The binder studied here, an antibody Fv, covers the C-terminal end of a small DUF2007 domain-containing protein from an unclassified Thermotoga. That surface combines a helix rich in glutamate and lysine, the tail that follows it, and a largely hydrophobic patch alongside. All structures and binding effects below come from computation, not from experiments at the bench.

Target: MGWKVLIETDKVKAAFIESMLRNEGIPFVEKSTNMTPVIFGSGGSVKILVPEDKLEEAKKILEEGIKDD

Starting design: VH: QVQLQQPGAELVKPGASVKLSCKASGYTFTNYVINWVKQRPGQGLEWIGNVLPIFELTNYNEKFKNKATLTVDTSSSTAYMQLSSLTSDDSAFYYCVRSDKSGQYYWGQGTLVTVSA VL: EIVMTQAAPSVPVTPGESVSISCRSSKSLVSFNGEQRLNWFLQRPGQSPQLLIYRVSNRASGVPDRFSGSGSETAFTLRTSRVEAEDVGVYYCMQTAQLEHTFGSGTKLELK

Modelled complex:
Amino acid sequence: MGWKVLIETDKVKAAFIESMLRNEGIPFVEKSTNMTPVIFGSGGSVKILVPEDKLEEAKKILEEGIKDD
Amino acid sequence: QVQLQQPGAELVKPGASVKLSCKASGYTFTNYVINWVKQRPGQGLEWIGNVLPIFELTNYNEKFKNKATLTVDTSSSTAYMQLSSLTSDDSAFYYCVRSDKSGQYYWGQGTLVTVSA
Amino acid sequence: EIVMTQAAPSVPVTPGESVSISCRSSKSLVSFNGEQRLNWFLQRPGQSPQLLIYRVSNRASGVPDRFSGSGSETAFTLRTSRVEAEDVGVYYCMQTAQLEHTFGSGTKLELK
Repeated sequence: MGWKVLIETDKVKAAFIESMLRNEGIPFVEKSTNMTPVIFGSGGSVKILVPEDKLEEAKKILEEGIKDD
Repeated sequence: QVQLQQPGAELVKPGASVKLSCKASGYTFTNYVINWVKQRPGQGLEWIGNVLPIFELTNYNEKFKNKATLTVDTSSSTAYMQLSSLTSDDSAFYYCVRSDKSGQYYWGQGTLVTVSA
Repeated sequence: EIVMTQAAPSVPVTPGESVSISCRSSKSLVSFNGEQRLNWFLQRPGQSPQLLIYRVSNRASGVPDRFSGSGSETAFTLRTSRVEAEDVGVYYCMQTAQLEHTFGSGTKLELK
């Protein structure tokens, strides 16, 4: 079983996404893309990876996890 | 109060492209999925794809993957669908539709695209 | 891809009758969290579609209680218990269990 990139985003959005995945019981791994800090400033970006067989479910959680107004 | 404004009609030539707009108001644009739906006159509904603006996350019906491109402009609260390489088979109503987790669906009035030489 | 089949293209009705419209999916619509993502829409002549039922059996806001939905996994039914003239139009089921959503072919409810 392999791991696939769900999304690459900033740390704030990543924390939100990880909370959604955790709440639904989807395993994930965060990888820093902090290879050249100067390029990304203080924030940098991260990749969120999920198991290959959970990728569509994870995307569905993101689609459906929108907060109501 | 949720509104999705679409132009009423677009007349385009075969082989050209068209970019259809869907201007949203009455809600926080970035937080809700916009779906696009095709309906040829007198025929059924076809789901084209959707976009979640906050993450720019798109999903497409495989049939439309090489026909439609979905984008957003969050500064103007507007979703766009570009249709490329137009043929007469693309003549149809195209709806934008906001959906949410609670099960609500808000439909635009639709844009009638006519592809004519 | 999940194919949604509505076997009846039209159903003639008399006002006051009870009517059932069927929809079948090629795969289970049960999601990872146990919810079944099957919706029903009505498109009246000359209008945009409107949501009637979401997640199998939940009525959308403003929808009369004569409309109800039922079903499980791959077989779903929309029922209206006392058809009124305003109920004529085309009824579509739609699955949102997968990222690629699909509509059924539609069932037209017509007055006899």

Numbering runs sequentially along each chain. At the outset, the light chain lies against the target's charged helix, around K60 and E64, while the heavy chain reaches E63, the tail at I66 and K67, and the patch around I7, F16 and I17. Each round makes one change to the template, meaning the best design so far.

## Round 1: light-chain F32Y

Light-chain F32, in CDR-L1, rests against the target's E57, K60 and I61. True or false: F32Y would cost the binder some predicted binding.

Result: False; it gains, and the variant becomes the template. Tyrosine keeps those contacts, reaches E24 and hydrogen-bonds to E64, while light-chain H101 gains a bond to E63. The added hydroxyl probably suits these acidic surroundings.

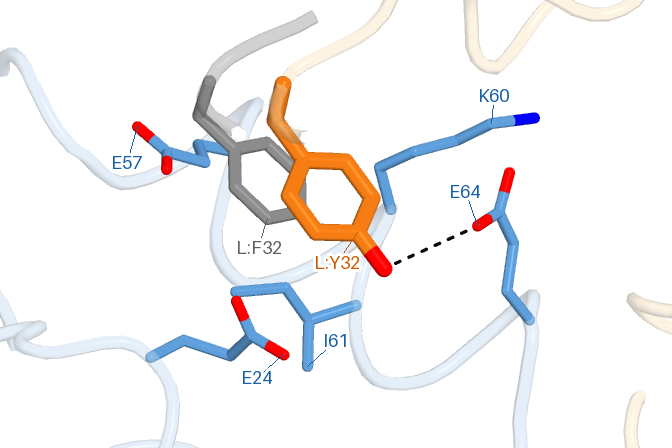
Light-chain F32Y with target E24, E57, K60, I61 and E64; in the close-ups, the old side chain is gray, the new one orange and the target's residues blue. Here and below, any dashes link polar atoms that lie close in one sampled model; some don't hold up in repeat predictions, and the text doesn't count them.

## Round 2: light-chain S31D

Light-chain S31, next door, only grazes the target's K60 and E64. Does S31D weaken the predicted interaction?

Result: Yes, it does, and the template stands. The aspartate sits near the target's E64, where the two negative charges likely repel. Light-chain H101 also loses its bond to E63.

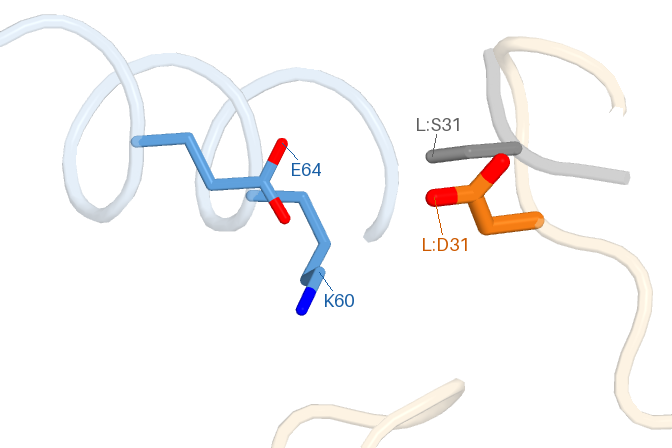
Light-chain S31D with target K60 and E64.

## Round 3: heavy-chain Y32N

Heavy-chain Y32, in CDR-H1, just brushes D68 in the target's tail. Which is predicted to bind more tightly, the Y32N variant or the template?

Result: The variant, which becomes the template. Asparagine hydrogen-bonds to D68, and neighboring heavy-chain N31 gains a backbone-to-backbone bond with I66. Heavy-chain V33 and L52 now meet E64 and G65, respectively. A compact polar residue seems to let the tail settle against the binder.

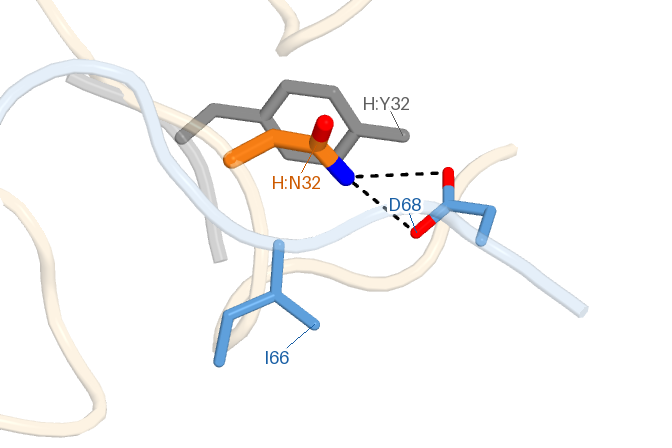
Heavy-chain Y32N with target I66 and D68.

## Round 4: light-chain H101Y

Light-chain H101, in CDR-L3, hydrogen-bonds to the target's E63. True or false: H101Y would reduce modelled binding.

Result: True, by a large margin, so histidine stays. Tyrosine bonds to both K60 and E63, but the heavy-chain contacts shift, and the backbone bond between N31 and the target's I66 disappears. The larger ring may displace the binder.

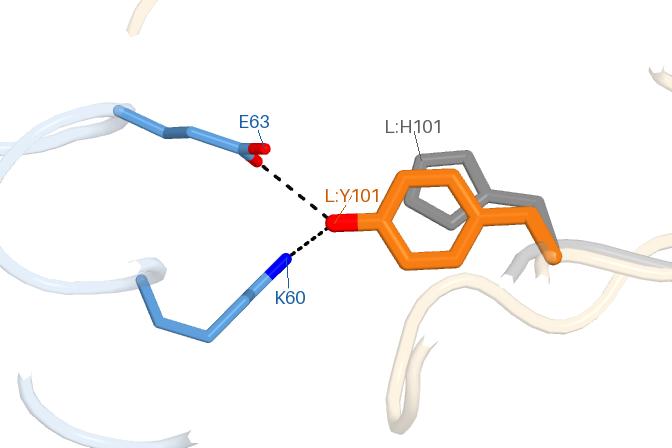
Light-chain H101Y with target K60 and E63, the old binder overlaid on the new pose.

## Round 5: heavy-chain N59A

Heavy-chain N59, in CDR-H2, makes only glancing contact with the target's E63. Is N59A expected to weaken the interaction?

Result: Yes, and the change is dropped. Alanine has no lasting contact with the target, and heavy-chain N31 and L52 lose their links to the tail backbone and G65. The asparagine may support the surrounding loop more than its slight contact suggests.

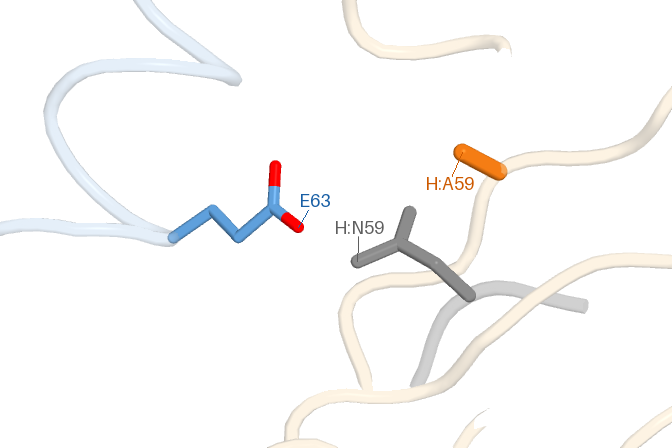
Heavy-chain N59A with target E63.

## Round 6: heavy-chain I54L

Heavy-chain I54, in CDR-H2, nestles against the target's F16 and I66. Compare I54L with the template: which has the tighter predicted binding?

Result: The template. Leucine reaches the same residues, but contacts fade elsewhere, including a bond from heavy-chain K101 to the target's I61 backbone. Since the two side chains are isomers, shape is the likely cause.

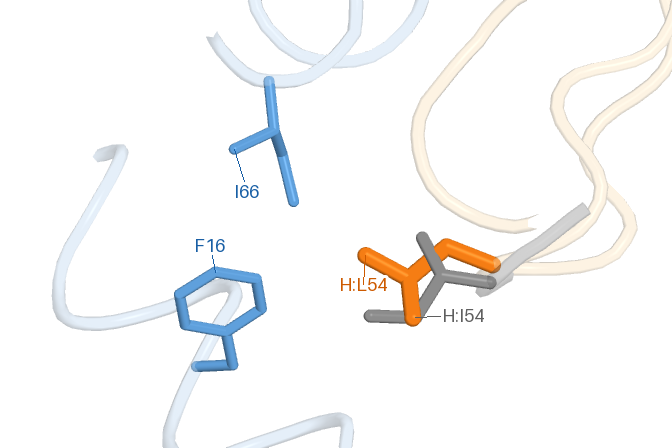
Heavy-chain I54L with target F16 and I66.

## Round 7: heavy-chain L52I

Heavy-chain L52, in the same loop, lies against the target's G65. True or false: L52I would cost predicted binding.

Result: True; much is lost, and the template is unchanged. Isoleucine meets L62 and E63 instead, and heavy-chain N31 lets go of I66. This much bulk on a side chain that branches beside the backbone may push the tail out of place.

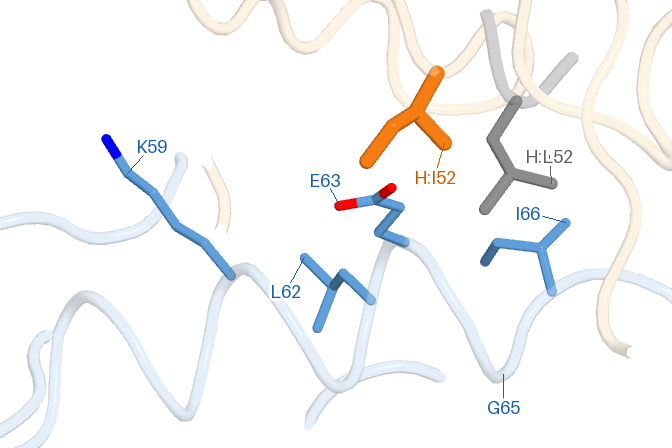
Heavy-chain L52I with target K59, L62, E63, G65 and I66.

## Round 8: heavy-chain I54Q

Heavy-chain I54 still touches the target's F16 and I66. Does the polar change I54Q weaken the modelled interaction?

Result: Yes, greatly, so isoleucine remains. A backbone hydrogen bond to K13 replaces the hydrophobic contacts, and heavy-chain N31 loses I66 too. An amide is probably a poor partner for these nonpolar side chains.

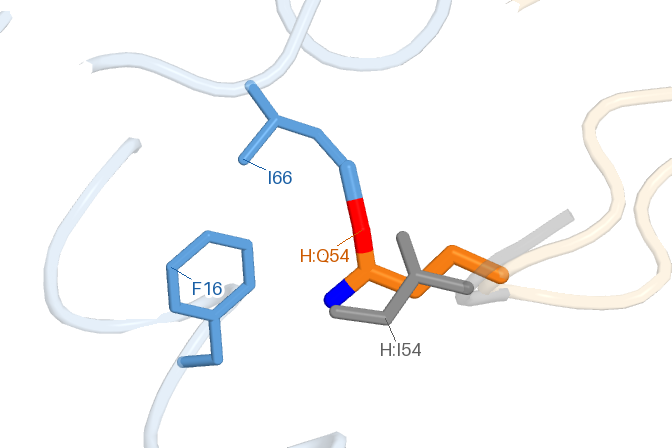
Heavy-chain I54Q with target F16 and I66.

## Round 9: light-chain Y32M

Light-chain Y32 lies along the target's E57, K60 and I61 and bonds to E64. Which should bind more tightly in the model, Y32M or the template?

Result: The template, by far. Methionine finds no stable contact, and although new bonds form to the tail at K67 and D69, heavy-chain N50 loses its bond to E63. A flexible side chain apparently cannot replace the broad ring.

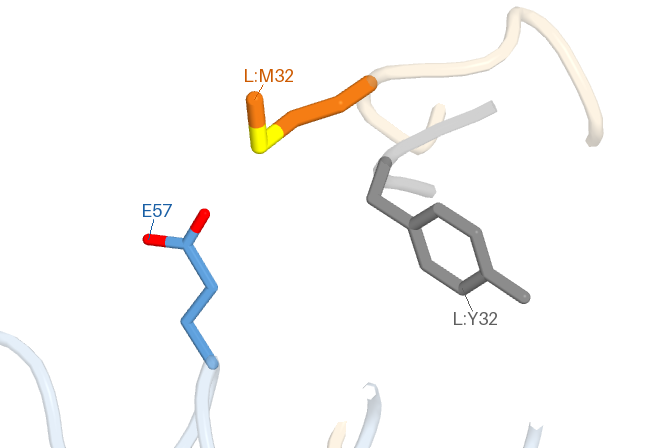
Light-chain Y32M with target E57, the old binder overlaid on the new pose.

## Round 10: light-chain Y32F

Light-chain Y32F restores the original ring, removing the hydroxyl that bonds to the target's E64. True or false: this would lower predicted binding.

Result: True, and tyrosine is kept. Phenylalanine still touches E57, K60 and I61, and contacts elsewhere hold. That makes the missing hydrogen bond the likeliest explanation, in agreement with round 1.

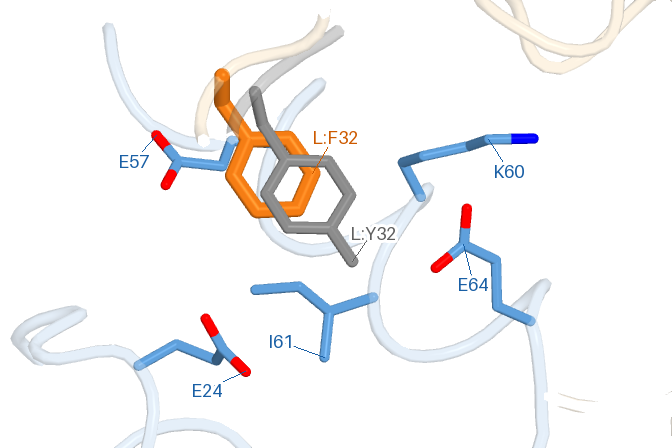
Light-chain Y32F with target E24, E57, K60, I61 and E64.

## Round 11: heavy-chain I54V

Heavy-chain I54V trims one carbon from the side chain touching the target's F16 and I66. Does it weaken the predicted interaction?

Result: Yes, sharply, and it is discarded. Valine loses both contacts and, like glutamine, makes a backbone bond to K13. It is probably too short, so hydrophobic character alone seems insufficient here.

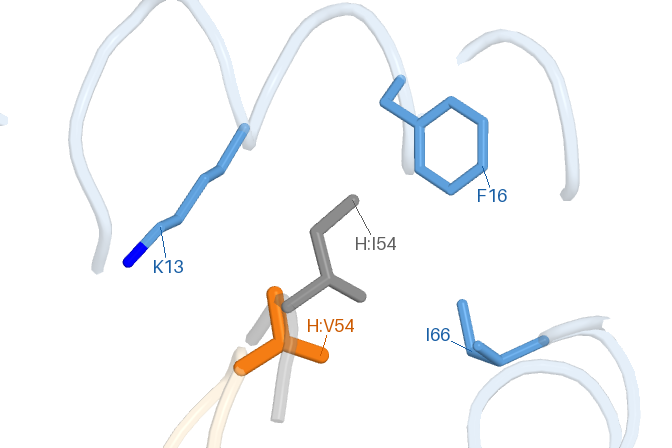
Heavy-chain I54V with target K13, F16 and I66.

## Round 12: light-chain H101E

Light-chain H101E replaces the histidine bonded to the target's E63. Between this variant and the template, which is expected to bind more tightly?

Result: The template. Glutamate puts a negative charge near E63, likely trading a hydrogen bond for repulsion. The heavy-chain contacts also shift much as they do with tyrosine here.

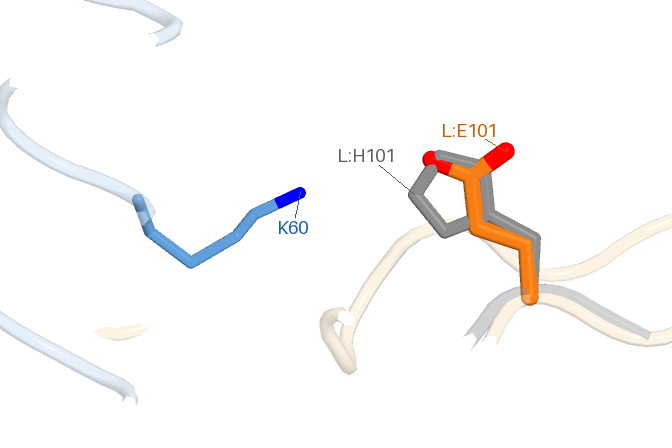
Light-chain H101E with target K60, the old binder overlaid on the new pose.

## Round 13: heavy-chain F55Y

Heavy-chain F55, in CDR-H2, sits among the target's K13, I17, M20 and I66. True or false: F55Y would cost computed binding.

Result: True, and the loss is large, so phenylalanine stays. Tyrosine reaches I7 and L62 but leaves M20, and heavy-chain N31 loses its backbone bond with I66. The hydroxyl finds no hydrogen-bond partner on the target and is probably costly to bury in this greasy patch.

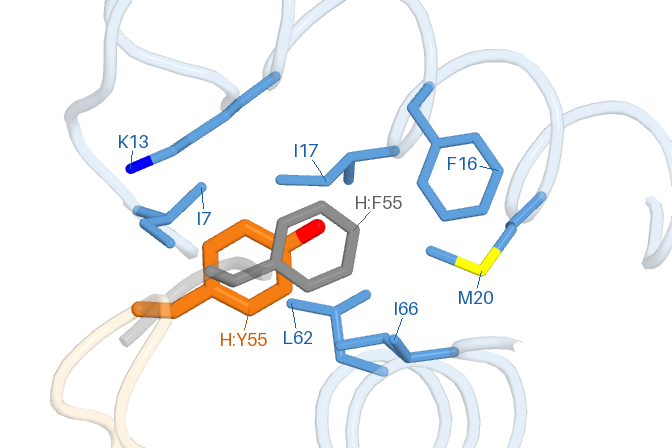
Heavy-chain F55Y with target I7, K13, F16, I17, M20, L62 and I66.

## Round 14: heavy-chain L52V

Heavy-chain L52 still rests on the target's G65. Does shortening it with L52V weaken the modelled interaction?

Result: No, the interaction tightens, and this becomes the template. Valine meets E63, heavy-chain F55 and L57 reach L62 and I7, and heavy-chain E56 forms a salt bridge with K13. Heavy-chain I54 gives up F16, and F55 gives up K13. Valine branches just as isoleucine does, so its smaller size is probably what lets the loop reseat without disturbing the tail.

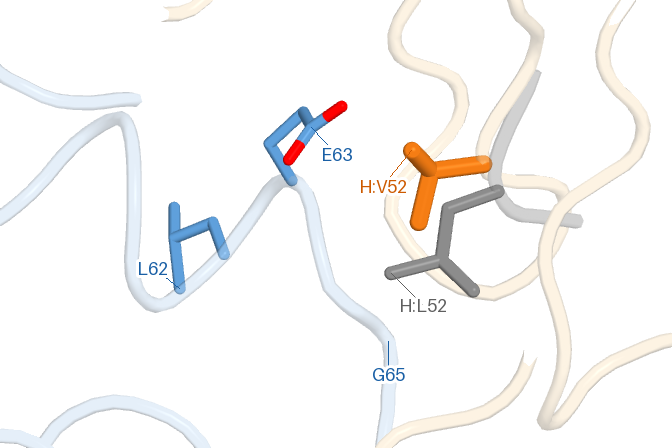
Heavy-chain L52V with target L62, E63 and G65.

## Round 15: light-chain Q98G

Light-chain Q98, in CDR-L3, skims the target's K60. Which has the tighter predicted binding, Q98G or the template?

Result: The template. Glycine makes a backbone hydrogen bond to K60 and nothing is lost elsewhere, so the contacts do not explain the decline. Extra loop flexibility is one possibility.

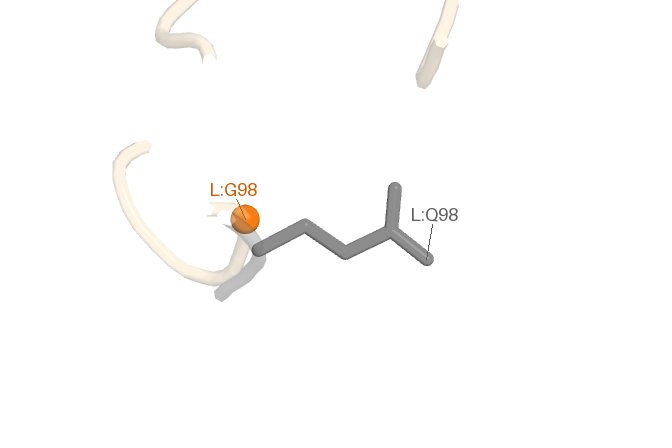
Light-chain Q98G, with no target residue near enough to be drawn.

## Round 16: light-chain H101Y

Light-chain H101 still bonds to the target's E63, but the template now carries heavy-chain V52. True or false: H101Y would cost predicted binding in this setting.

Result: True, heavily, and histidine again stays. Tyrosine bonds to K60 and E63 as before, while the heavy chain loses its backbone bond with I66 and its salt bridge to K13. The local gain appears to disrupt the wider fit.

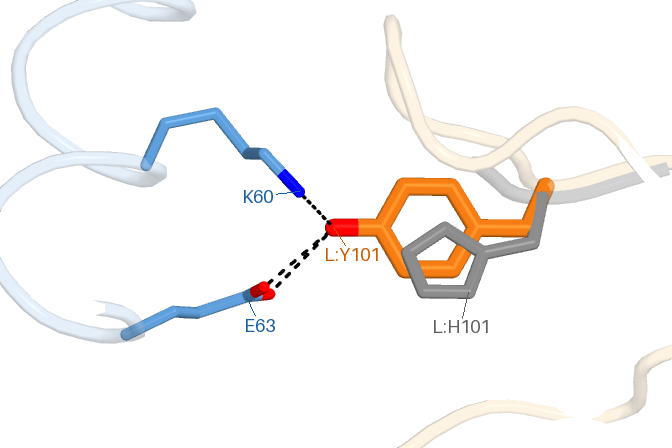
Light-chain H101Y with target K60 and E63, the old binder overlaid on the new pose.

## Round 17: heavy-chain D100N

Heavy-chain D100, in CDR-H3, sits near another negative charge, the target's D68. Does D100N weaken the predicted interaction?

Result: No, it is essentially unaffected, and the template is retained. Asparagine removes the charge conflict and grazes E64, but heavy-chain R98 loses its salt bridge to D68. The two effects may cancel.

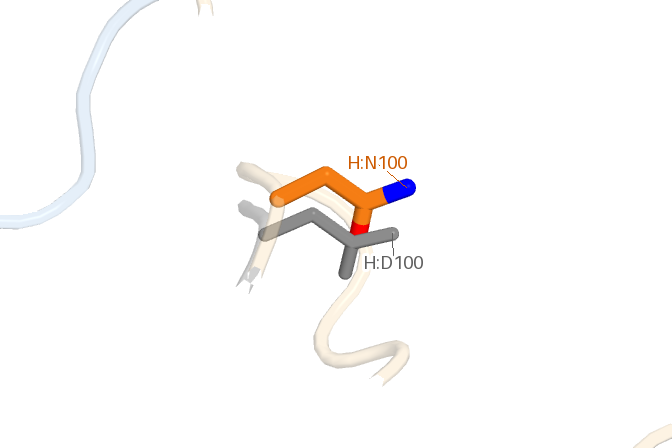
Heavy-chain D100N, with no target residue within drawing range.

## Round 18: heavy-chain I54E

Heavy-chain I54 now leans on the target's I66 alone. Compare I54E with the template: which is predicted to bind more tightly?

Result: The template, by a wide margin. Glutamate makes a backbone bond to K13 but no salt bridge, and it leaves I66. Heavy-chain N31 and N32 lose their bonds to I66 and D68, suggesting that isoleucine helps hold the tail in place.

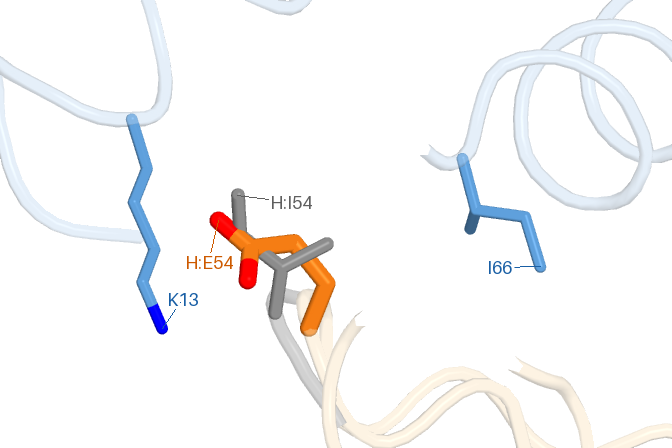
Heavy-chain I54E with target K13 and I66.

## What this target wants

The best design is the template from round 14, carrying light-chain F32Y and heavy-chain Y32N and L52V. It is predicted to bind far better than the start, with moderate confidence in the modelled interface.

Final design: VH: QVQLQQPGAELVKPGASVKLSCKASGYTFTNNVINWVKQRPGQGLEWIGNVVPIFELTNYNEKFKNKATLTVDTSSSTAYMQLSSLTSDDSAFYYCVRSDKSGQYYWGQGTLVTVSA VL: EIVMTQAAPSVPVTPGESVSISCRSSKSLVSYNGEQRLNWFLQRPGQSPQLLIYRVSNRASGVPDRFSGSGSETAFTLRTSRVEAEDVGVYYCMQTAQLEHTFGSGTKLELK

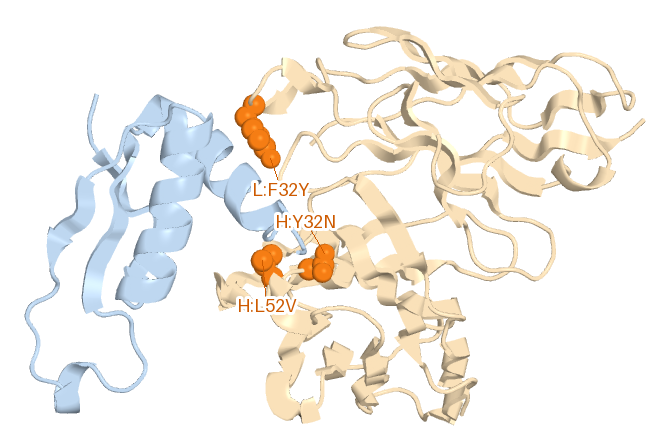
The final complex, with the target pale blue, the binder pale orange and side chains that differ from the start as orange spheres.

Along the charged helix, the predictions favor hydrogen-bond donors and positive charges. The target's E64 takes a hydrogen bond from light-chain Y32, whose ring and hydroxyl both seem to matter, and salt bridges from light-chain R37 and heavy-chain K101. Its E63 pairs with heavy-chain N50 and light-chain H101.

At the tail, they favor a small polar residue at heavy-chain 32, bonding to the target's D68 while heavy-chain N31 pairs with the I66 backbone. In the hydrophobic patch, they favor precise nonpolar shapes: heavy-chain I54 against I66, and F55 against I17, M20, L62 and I66, with a compact valine nearby at heavy-chain 52.

The predictions disfavor new acids beside the target's E63 and E64, polar groups at heavy-chain 54 and 55, tyrosine at light-chain 101, and stripping the lightly engaged side chains of heavy-chain N59 and light-chain Q98. Above all, they favor keeping the helix and tail engaged together, since a new local bond often fails to make up for a loosened tail.